How does an antibody hold on to a surface where greasy and polar groups sit side by side? This site, on a thioredoxin domain-containing protein from Bacillales, mixes leucine, proline and tyrosine with amides, acids and loop backbone. A binder has to cover the hydrophobic parts while offering hydrogen bonds to the polar groups it takes away from water.

The target sequence is: MQDWTKEKQLEERILQEEKLALYFYTPLCGTCQLAGRMLEIAEQAVPRFPYAKANLNYVPQMAEKYQIESVPCLLLLKNGKAIDKVYAFQSVPALFEKLSSF

The starting antibody Fv is: VH: EVQLVQSGAEVKKPGSSVKVSCKASGYTFSDYYISWVRQAPGQGLEWMGEIILRLDRAYYAQKFQGRVTITADESTSTAYMELSSLRSEDTAVYYCARRLELLSGLDYWGQGTLVTVSS VL: NFMLTQPHSVSESPGKTVTISCTRSSGDIRLMYVQWYQQRPGSAPTTVIYRYNQRPSGVPDRFSGSIDSSSNSASLTISGLKTEDEADYYCQSSKLSRYSLVFGGGTKLTVL

The predicted pose of the binder on its target:
Amino acid sequence: MQDWTKEKQLEERILQEEKLALYFYTPLCGTCQLAGRMLEIAEQAVPRFPYAKANLNYVPQMAEKYQIESVPCLLLLKNGKAIDKVYAFQSVPALFEKLSSF
Amino acid sequence: EVQLVQSGAEVKKPGSSVKVSCKASGYTFSDYYISWVRQAPGQGLEWMGEIILRLDRAYYAQKFQGRVTITADESTSTAYMELSSLRSEDTAVYYCARRLELLSGLDYWGQGTLVTVSS
Amino acid sequence: NFMLTQPHSVSESPGKTVTISCTRSSGDIRLMYVQWYQQRPGSAPTTVIYRYNQRPSGVPDRFSGSIDSSSNSASLTISGLKTEDEADYYCQSSKLSRYSLVFGGGTKLTVL
């Protein structure tokens, strides 16, 4: 999955994608490594749209825009609008089903 | 060796402004956030806002939006908080404090600056 | 939006153990880390616990932090109470969507 932490115009980049899985984390997040690995595995199973990640410390305006309450956080976006917001990654099979129905 | 040293106490009239300074030392200033927290006499702690130095952007509590301005000068490792249109209820001790990132709390605090607003 | 609720005051004798609670009103306590600050009268706050249960360098190991998801709360525990522990104690968590730090109302600890 692509790293968009340093994307200069992140909001415009998001709008270029009809469908996007966008994942937010921070370095101090104790569960974010596992969540990120689970999402990478699920990406290989559902490669039908772009997947990106960003360190929320560098894009804190995204927490306001999308009402992000915790990390890890996966946004499923259609044309820049969040249609799903996932905090509990539970399992790779659960992610797979959610991503397959997106 | 991390220190946050604030400017001295101030007495202000209603309707005026105050600008409190916070000089940081003992660490790389731009690697951290500086938050501002106030405490009215006999009251609890109230977050006012912060500056994220890597982004050169300030964020404010809704209560203070439009009255508070938080800035920094990296060349002097100094953060500033300016509160305008002062009222008597703004009488408080104002603290600066260091924050590592969005998930962290405050690890080092300044000594506090008493601002008294009276006619 | 959530609040952190602390008891207004607690008291205990020197050498004993006290626990100060911090209850999150909505959302899981595990969503965001909890910090604890000590404020002695006339002084700036100091951090005694961060990230639920970590002690900064120089904080005695008789200070400990924990969380309990069943009661949706965090706790500060101070064992071997000393008279110098008499202070106000604040818990704190965060909101990402508004960048706010959220403080509990504070607890006055009296060491009798």
């Amino acid at each position: 999955m692509q790293d968009w932490t340093k994307e200069k115009q992140l909001e415009e980049r998001i709008l270029q994608e009809e469908k996007l899985a966008l994942y937010f984390y921070t370095p101090l997040c104790g569960t974010c490594q596992l969540a990120g690995r689970m999402l990478e595995i699920a990406e290989q199973a559902v490669p039908r749209f772009p997947y990106a990640k960003a360190n929320l410390n560098y894009v804190p305006q995204m927490a306001e825009k999308y009402q992000i309450e915790s990390v890890p956080c996966l946004l499923l976006l259609k044309n820049g609008k969040a249609i799903d917001k996932v905090y509990a990654f539970q399992s790779v099979p659960a992610l797979f089903e959610k991503l397959s129905s997106f | 060796e991390v220190q946050l040293v604030q400017s001295g106490a101030e007495v202000k009239k209603p309707g005026s402004s105050v600008k409190v300074s916070c000089k940081a030392s003992g660490y790389t200033f731009s690697d951290y956030y500086i938050s501002w927290v106030r405490q009215a006499p006999g009251q609890g702690l109230e977050w006012m806002g912060e500056i994220i130095l890597r982004l050169d952007r300030a964020y404010y509590a809704q209560k203070f939006q439009g009255r508070v301005t938080i800035t920094a000068d990296e060349s002097t490792s100094t953060a500033y908080m300016e509160l305008s249109s002062l009222r008597s209820e703004d009488t408080a001790v104002y603290y600066c404090a260091r924050r590592l990132e969005l998930l962290s709390g405050l690890d080092y605090w300044g000594q506090g600056t008493l601002v008294t607003v009276s006619s | 939006n959530f609040m952190l609720t602390q008891p207004h005051s607690v008291s205990e004798s020197p050498g004993k153990t006290v626990t100060i609670s911090c209850t999150r009103s909505s959302g899981d306590i595990r969503l965001m880390y909890v910090q604890w600050y000590q404020q002695r009268p006339g002084s700036a706050p100091t951090t005694v616990i961060y990230r639920y249960n970590q002690r900064p360098s120089g904080v005695p190991d008789r200070f400990s932090g924990s969380i309990d998801s069943s009661s949706n709360s965090a706790s500060l525990t101070i064992s071997g109470l000393k008279t110098e522990d008499e202070a106000d104690y604040y818990c704190q968590s965060s909101k990402l969507s508004r960048y706010s730090l959220v403080f509990g109302g504070g607890t006055k600890l009296t060491v009798l």

All structures and binding outcomes here come from computation, not experiment. Residues are numbered sequentially along each chain, and each design is made from the best design so far and compared with it.

## Heavy-chain E101->S

How would heavy-chain E101->S change engagement with the target? It is predicted to weaken it greatly. This CDR-H3 glutamate hydrogen-bonds to target T26 and the backbone of L28, and rests against L28 and N57. With serine, the model finds no convincing way to dock the antibody. The short, neutral side chain probably cannot reach those partners.

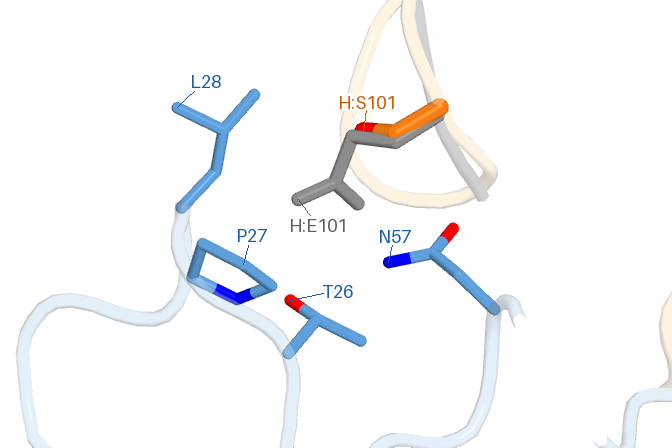
Heavy-chain E101->S laid onto the earlier pose, with the old side chain gray, the new one orange, and target T26, P27, L28 and N57 blue. Only one of the repeated predictions is pictured each time, with dashes for its possible hydrogen bonds; the description keeps to bonds found in a majority of the models.

## Light-chain L31->S

Does light-chain L31->S undermine what the starting design does well? No, predicted binding improves, and the swap is kept. The CDR-L1 leucine has no lasting contact with the target, whereas serine hydrogen-bonds through its backbone to target S70. The smaller residue may let the loop settle closer. The gain comes even though light-chain Y99 loses its contacts with target A63 and E64.

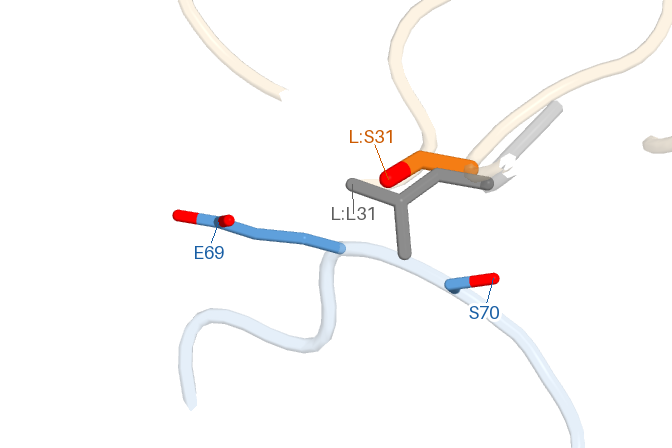
Light-chain L31->S beside target E69 and S70.

## Heavy-chain E101->D

So if we introduce heavy-chain E101->D, does binding go down? Yes, the prediction drops sharply. In the best design so far, the glutamate hydrogen-bonds to target T26, N57 and the L28 backbone. Aspartate keeps the charge but is one carbon shorter, and no reliable complex emerges. Charge without reach appears to be insufficient.

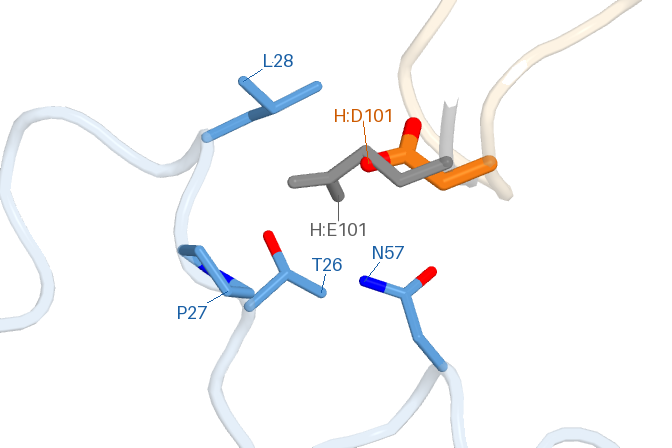
Heavy-chain E101->D with target T26, P27, L28 and N57.

## Heavy-chain S104->N

Does heavy-chain S104->N damage binding? It does, and modelled binding suffers badly. Either residue only grazes target L28, but with asparagine the neighbouring heavy-chain L103 loses its contact with that leucine. The larger side chain may disturb CDR-H3, though the contacts hardly account for so large a loss.

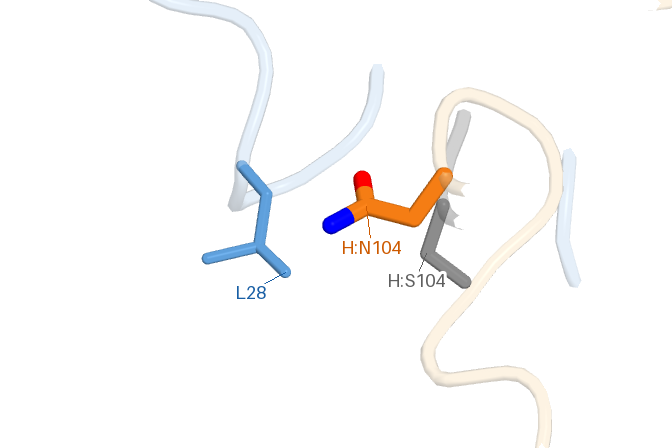
Heavy-chain S104->N near target L28.

## Heavy-chain E101->Y

What would heavy-chain E101->Y do to engagement? It is expected to become far weaker. The model cannot place this variant with any certainty. Tyrosine has length and a hydroxyl, but its bulky, neutral ring seems a poor substitute for a carboxylate fitted among target T26, L28 and N57.

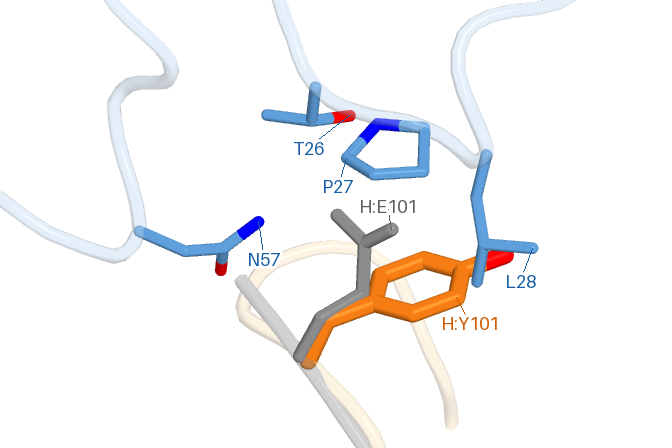
Heavy-chain E101->Y laid onto the earlier pose, with target T26, P27, L28 and N57.

## Light-chain R51->S

Does light-chain R51->S undercut the best design so far? No, it roughly keeps pace in the prediction. The CDR-L2 arginine only brushes target L28, and serine makes no consistent contact, so there seems little to lose here. With no clear gain, arginine stays.

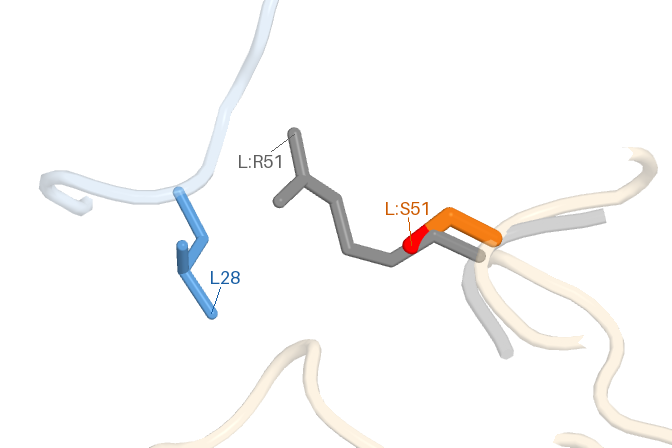
Light-chain R51->S near target L28.

## Heavy-chain L103->I

If we make heavy-chain L103->I, does binding fall? No, predicted binding rises substantially, and the swap carries forward. Leucine lies against target T26, L28, C29 and V71, and isoleucine keeps all but T26.

Elsewhere, heavy-chain L100 now meets target L28, heavy-chain L102 meets target P60, and light-chain S97 forms a backbone-to-backbone hydrogen bond with target I68. Moving the side chain's branch nearer the backbone may help the surrounding loops sit better.

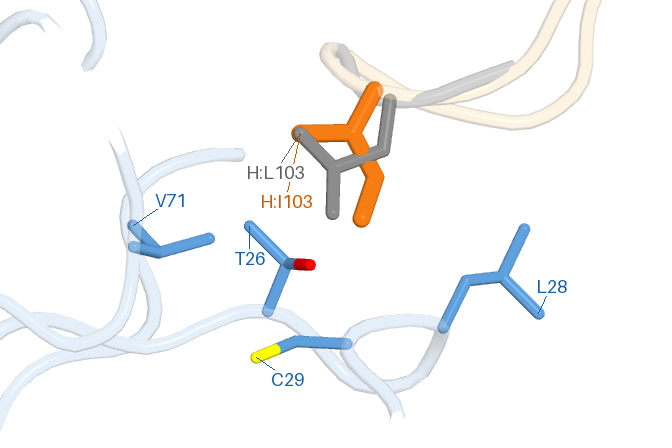
Heavy-chain L103->I among target T26, L28, C29 and V71.

## Light-chain S97->L

Is light-chain S97->L harmful to binding? It is, according to the prediction. The CDR-L3 serine touches target Q67 and pairs its backbone with that of I68. Leucine contacts target Q67 and E69 but loses the hydrogen bond, which suggests that backbone alignment is worth more here than added bulk.

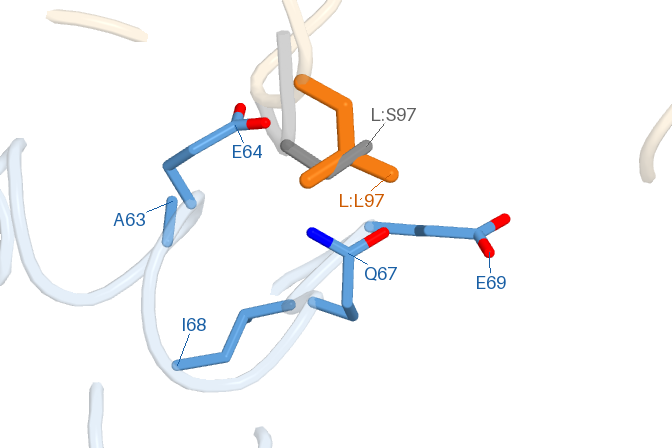
Light-chain S97->L with target A63, E64, Q67, I68 and E69.

## Heavy-chain R57->G

How would heavy-chain R57->G affect engagement? It weakens the modelled interaction. The CDR-H2 arginine hydrogen-bonds to target Q61, and glycine has no side chain to take over. Heavy-chain E101 also loses its hydrogen bond to target N57, so the cost seems to spread beyond the edited loop.

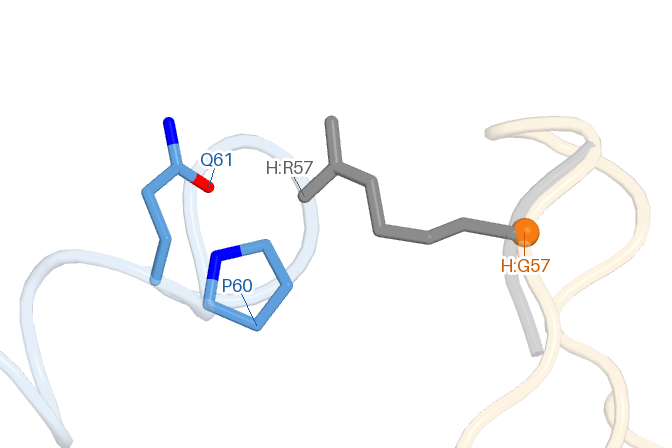
Heavy-chain R57->G beside target P60 and Q61.

## Light-chain L96->R

Does light-chain L96->R undermine the existing interface? Yes, predicted binding is much worse. The CDR-L3 leucine sits against target E69 and S70. Arginine makes a salt bridge with target E69 and a hydrogen bond to Q67, but the antibody shifts position.

In the heavy chain, R57 loses target Q61, E101 stops resting against target L28, and the Y33 hydrogen bond to target N57 moves to that residue's backbone. New contacts from heavy-chain D31 to target Y58 and heavy-chain I103 to target S70 apparently fail to compensate.

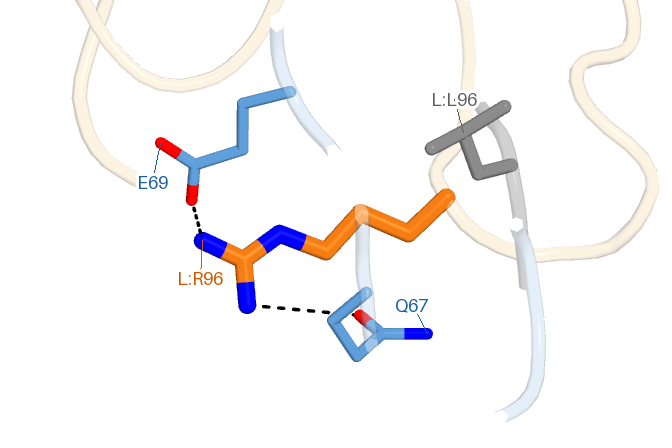
Light-chain L96->R with target Q67 and E69, the old binder laid onto the new pose.

## Heavy-chain L100->E with light-chain Y52->N and Y99->M

If we combine heavy-chain L100->E with light-chain Y52->N and Y99->M, does binding go down? No, it is predicted to go up, and all three swaps are kept. The glutamate touches target L28 as leucine does, methionine takes over tyrosine's contact with target P60, and light-chain position 52 has no regular partner either way.

The new contacts arise elsewhere: heavy-chain I52 against target P60, light-chain R51 against target L28, and a salt bridge from light-chain K95 to target E69. No single swap can be given the credit.

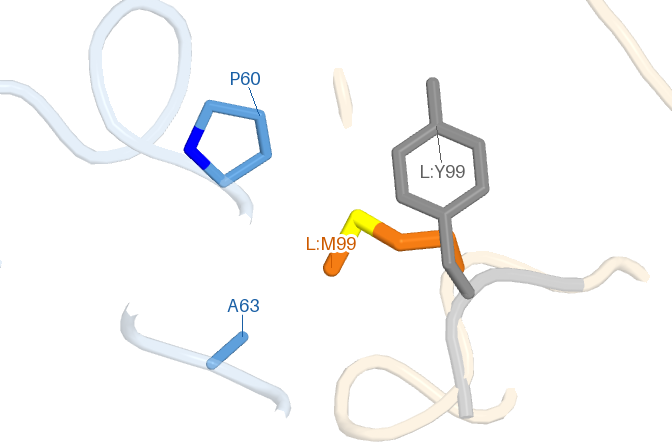
Light-chain Y99->M beside target P60 and A63.

## Heavy-chain R54->E, L55->N and R57->L

Do heavy-chain R54->E, L55->N and R57->L together damage binding? They do, and computed binding declines. Position 54 still leans on target Y58, but asparagine at 55 only skims the Y58 and P60 surface that leucine covers. Leucine at 57 cannot hydrogen-bond to target Q61. Either loss could matter, and a new contact between heavy-chain I103 and target V71 does not rescue the design.

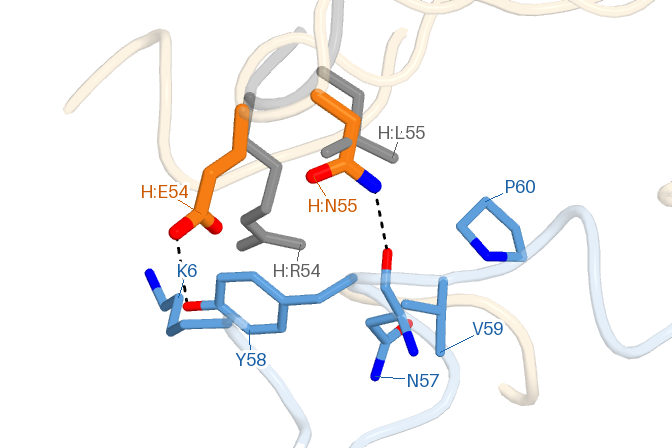
Heavy-chain L55->N and R54->E with target K6, N57, Y58, V59 and P60.

## Heavy-chain Y33->Q, R54->I and I103->V

How would heavy-chain Y33->Q, R54->I and I103->V change engagement? Together they are predicted to weaken it. In CDR-H1, glutamine loses tyrosine's hydrogen bond to target N57. Isoleucine at 54 keeps contact with target Y58, while valine at 103 keeps L28 and trades C29 for T26. Light-chain M32 gains contact with target S70. The lost bond is a plausible cause, but the effects cannot be separated.

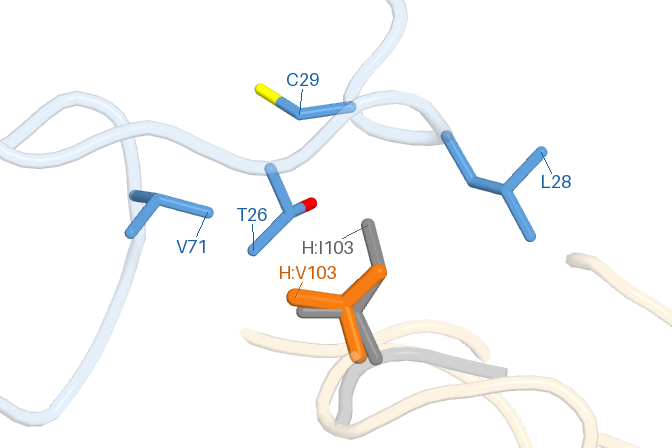
Heavy-chain I103->V among target T26, L28, C29 and V71.

## Heavy-chain E101->N

Does heavy-chain E101->N erode what the best design so far does well? Yes, predicted binding is weaker. Asparagine still touches target N57, but a hydrogen bond to the P27 backbone replaces glutamate's bonds to T26, N57 and the L28 backbone. Heavy-chain I103 gains target T26, while light-chain R51 loses target L28. As with serine, aspartate and tyrosine, the likely shortfall is glutamate's combination of reach and carboxylate.

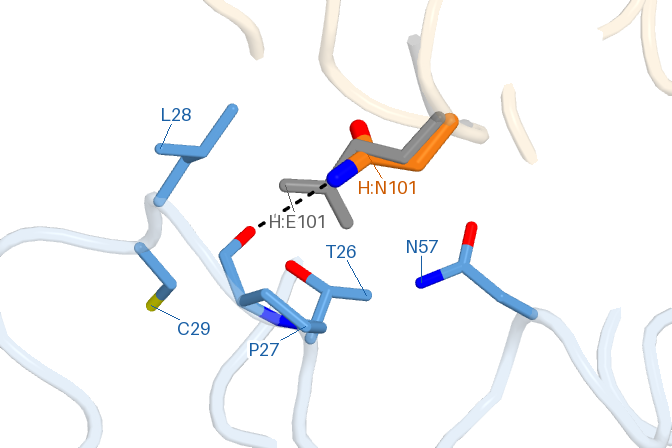
Heavy-chain E101->N with target T26, P27, L28, C29 and N57.

## Light-chain M32->E

So does binding drop if we introduce light-chain M32->E? Yes, it drops in the model. Both side chains make only glancing contact with target E69 and S70, but light-chain Y33 loses its hydrogen bond to the target L28 backbone. A negative charge near target E69 may be repelled, nudging CDR-L1 out of place.

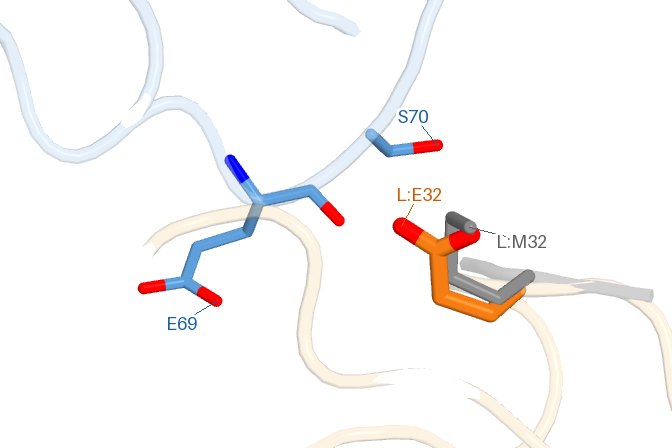
Light-chain M32->E beside target E69 and S70.

## Heavy-chain I103->Y and S104->F with light-chain M99->V

Do heavy-chain I103->Y and S104->F, together with light-chain M99->V, hurt binding? They do, with a severe predicted loss and no trustworthy bound arrangement. Before the swaps, the isoleucine nestles against target L28 and C29, the serine grazes L28, and the methionine rests on P60. Adjacent aromatic rings may crowd CDR-H3, although the valine could also contribute.

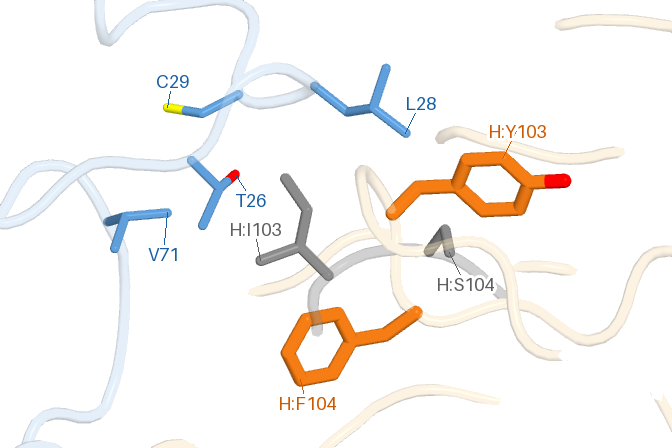
Heavy-chain I103->Y and S104->F laid onto the earlier pose, with target T26, L28, C29 and V71.

## Light-chain L96->Q

What would light-chain L96->Q do to engagement? It is predicted to weaken it drastically. Leucine by now contacts target L56, I68, E69 and S70, and with glutamine the model settles on no dependable complex. Taken with the arginine result, this suggests a need for a compact hydrophobic side chain here.

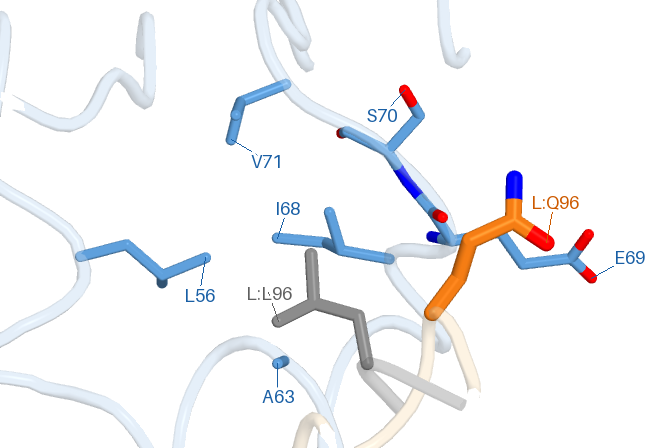
Light-chain L96->Q laid onto the earlier pose, with target L56, A63, I68, E69, S70 and V71.

## What the target wants

The best design overall carries heavy-chain L100->E and L103->I with light-chain L31->S, Y52->N and Y99->M. It is predicted to bind far better than the start, and its interface is modelled with confidence.

Its sequence is: VH: EVQLVQSGAEVKKPGSSVKVSCKASGYTFSDYYISWVRQAPGQGLEWMGEIILRLDRAYYAQKFQGRVTITADESTSTAYMELSSLRSEDTAVYYCARREELISGLDYWGQGTLVTVSS VL: NFMLTQPHSVSESPGKTVTISCTRSSGDIRSMYVQWYQQRPGSAPTTVIYRNNQRPSGVPDRFSGSIDSSSNSASLTISGLKTEDEADYYCQSSKLSRMSLVFGGGTKLTVL

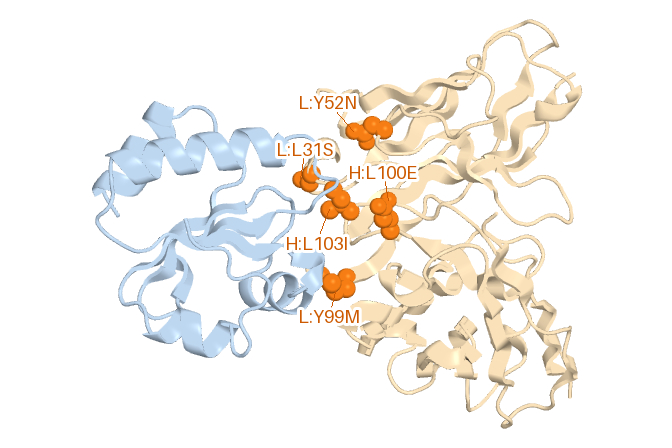
The whole final complex, with the target pale blue, the binder pale orange, and side chains that differ from the start as orange spheres.

In CDR-H3, the predictions favor glutamate at heavy-chain 101, bonding to target T26, N57 and the L28 backbone. Beside it they favor isoleucine at 103, against target L28 and C29, and a small serine at 104. Along the target's helical stretch, they favor hydrophobic cover for P60, supplied by heavy-chain I52, L55, Y59 and L102 and light-chain M99. Hydrogen bonds from heavy-chain Y33 to target N57 and heavy-chain R57 to target Q61 flank that patch.

At the target loop from Q67 to S70, the predictions favor leucine at light-chain 96 and serines at light-chain 31 and 97, whose backbones make the hydrogen bonds. They weigh against replacing heavy-chain E101, adding bulk at heavy-chain 104 or light-chain 97, placing an acid at light-chain 32, or making light-chain 96 polar, even when that offers a new salt bridge.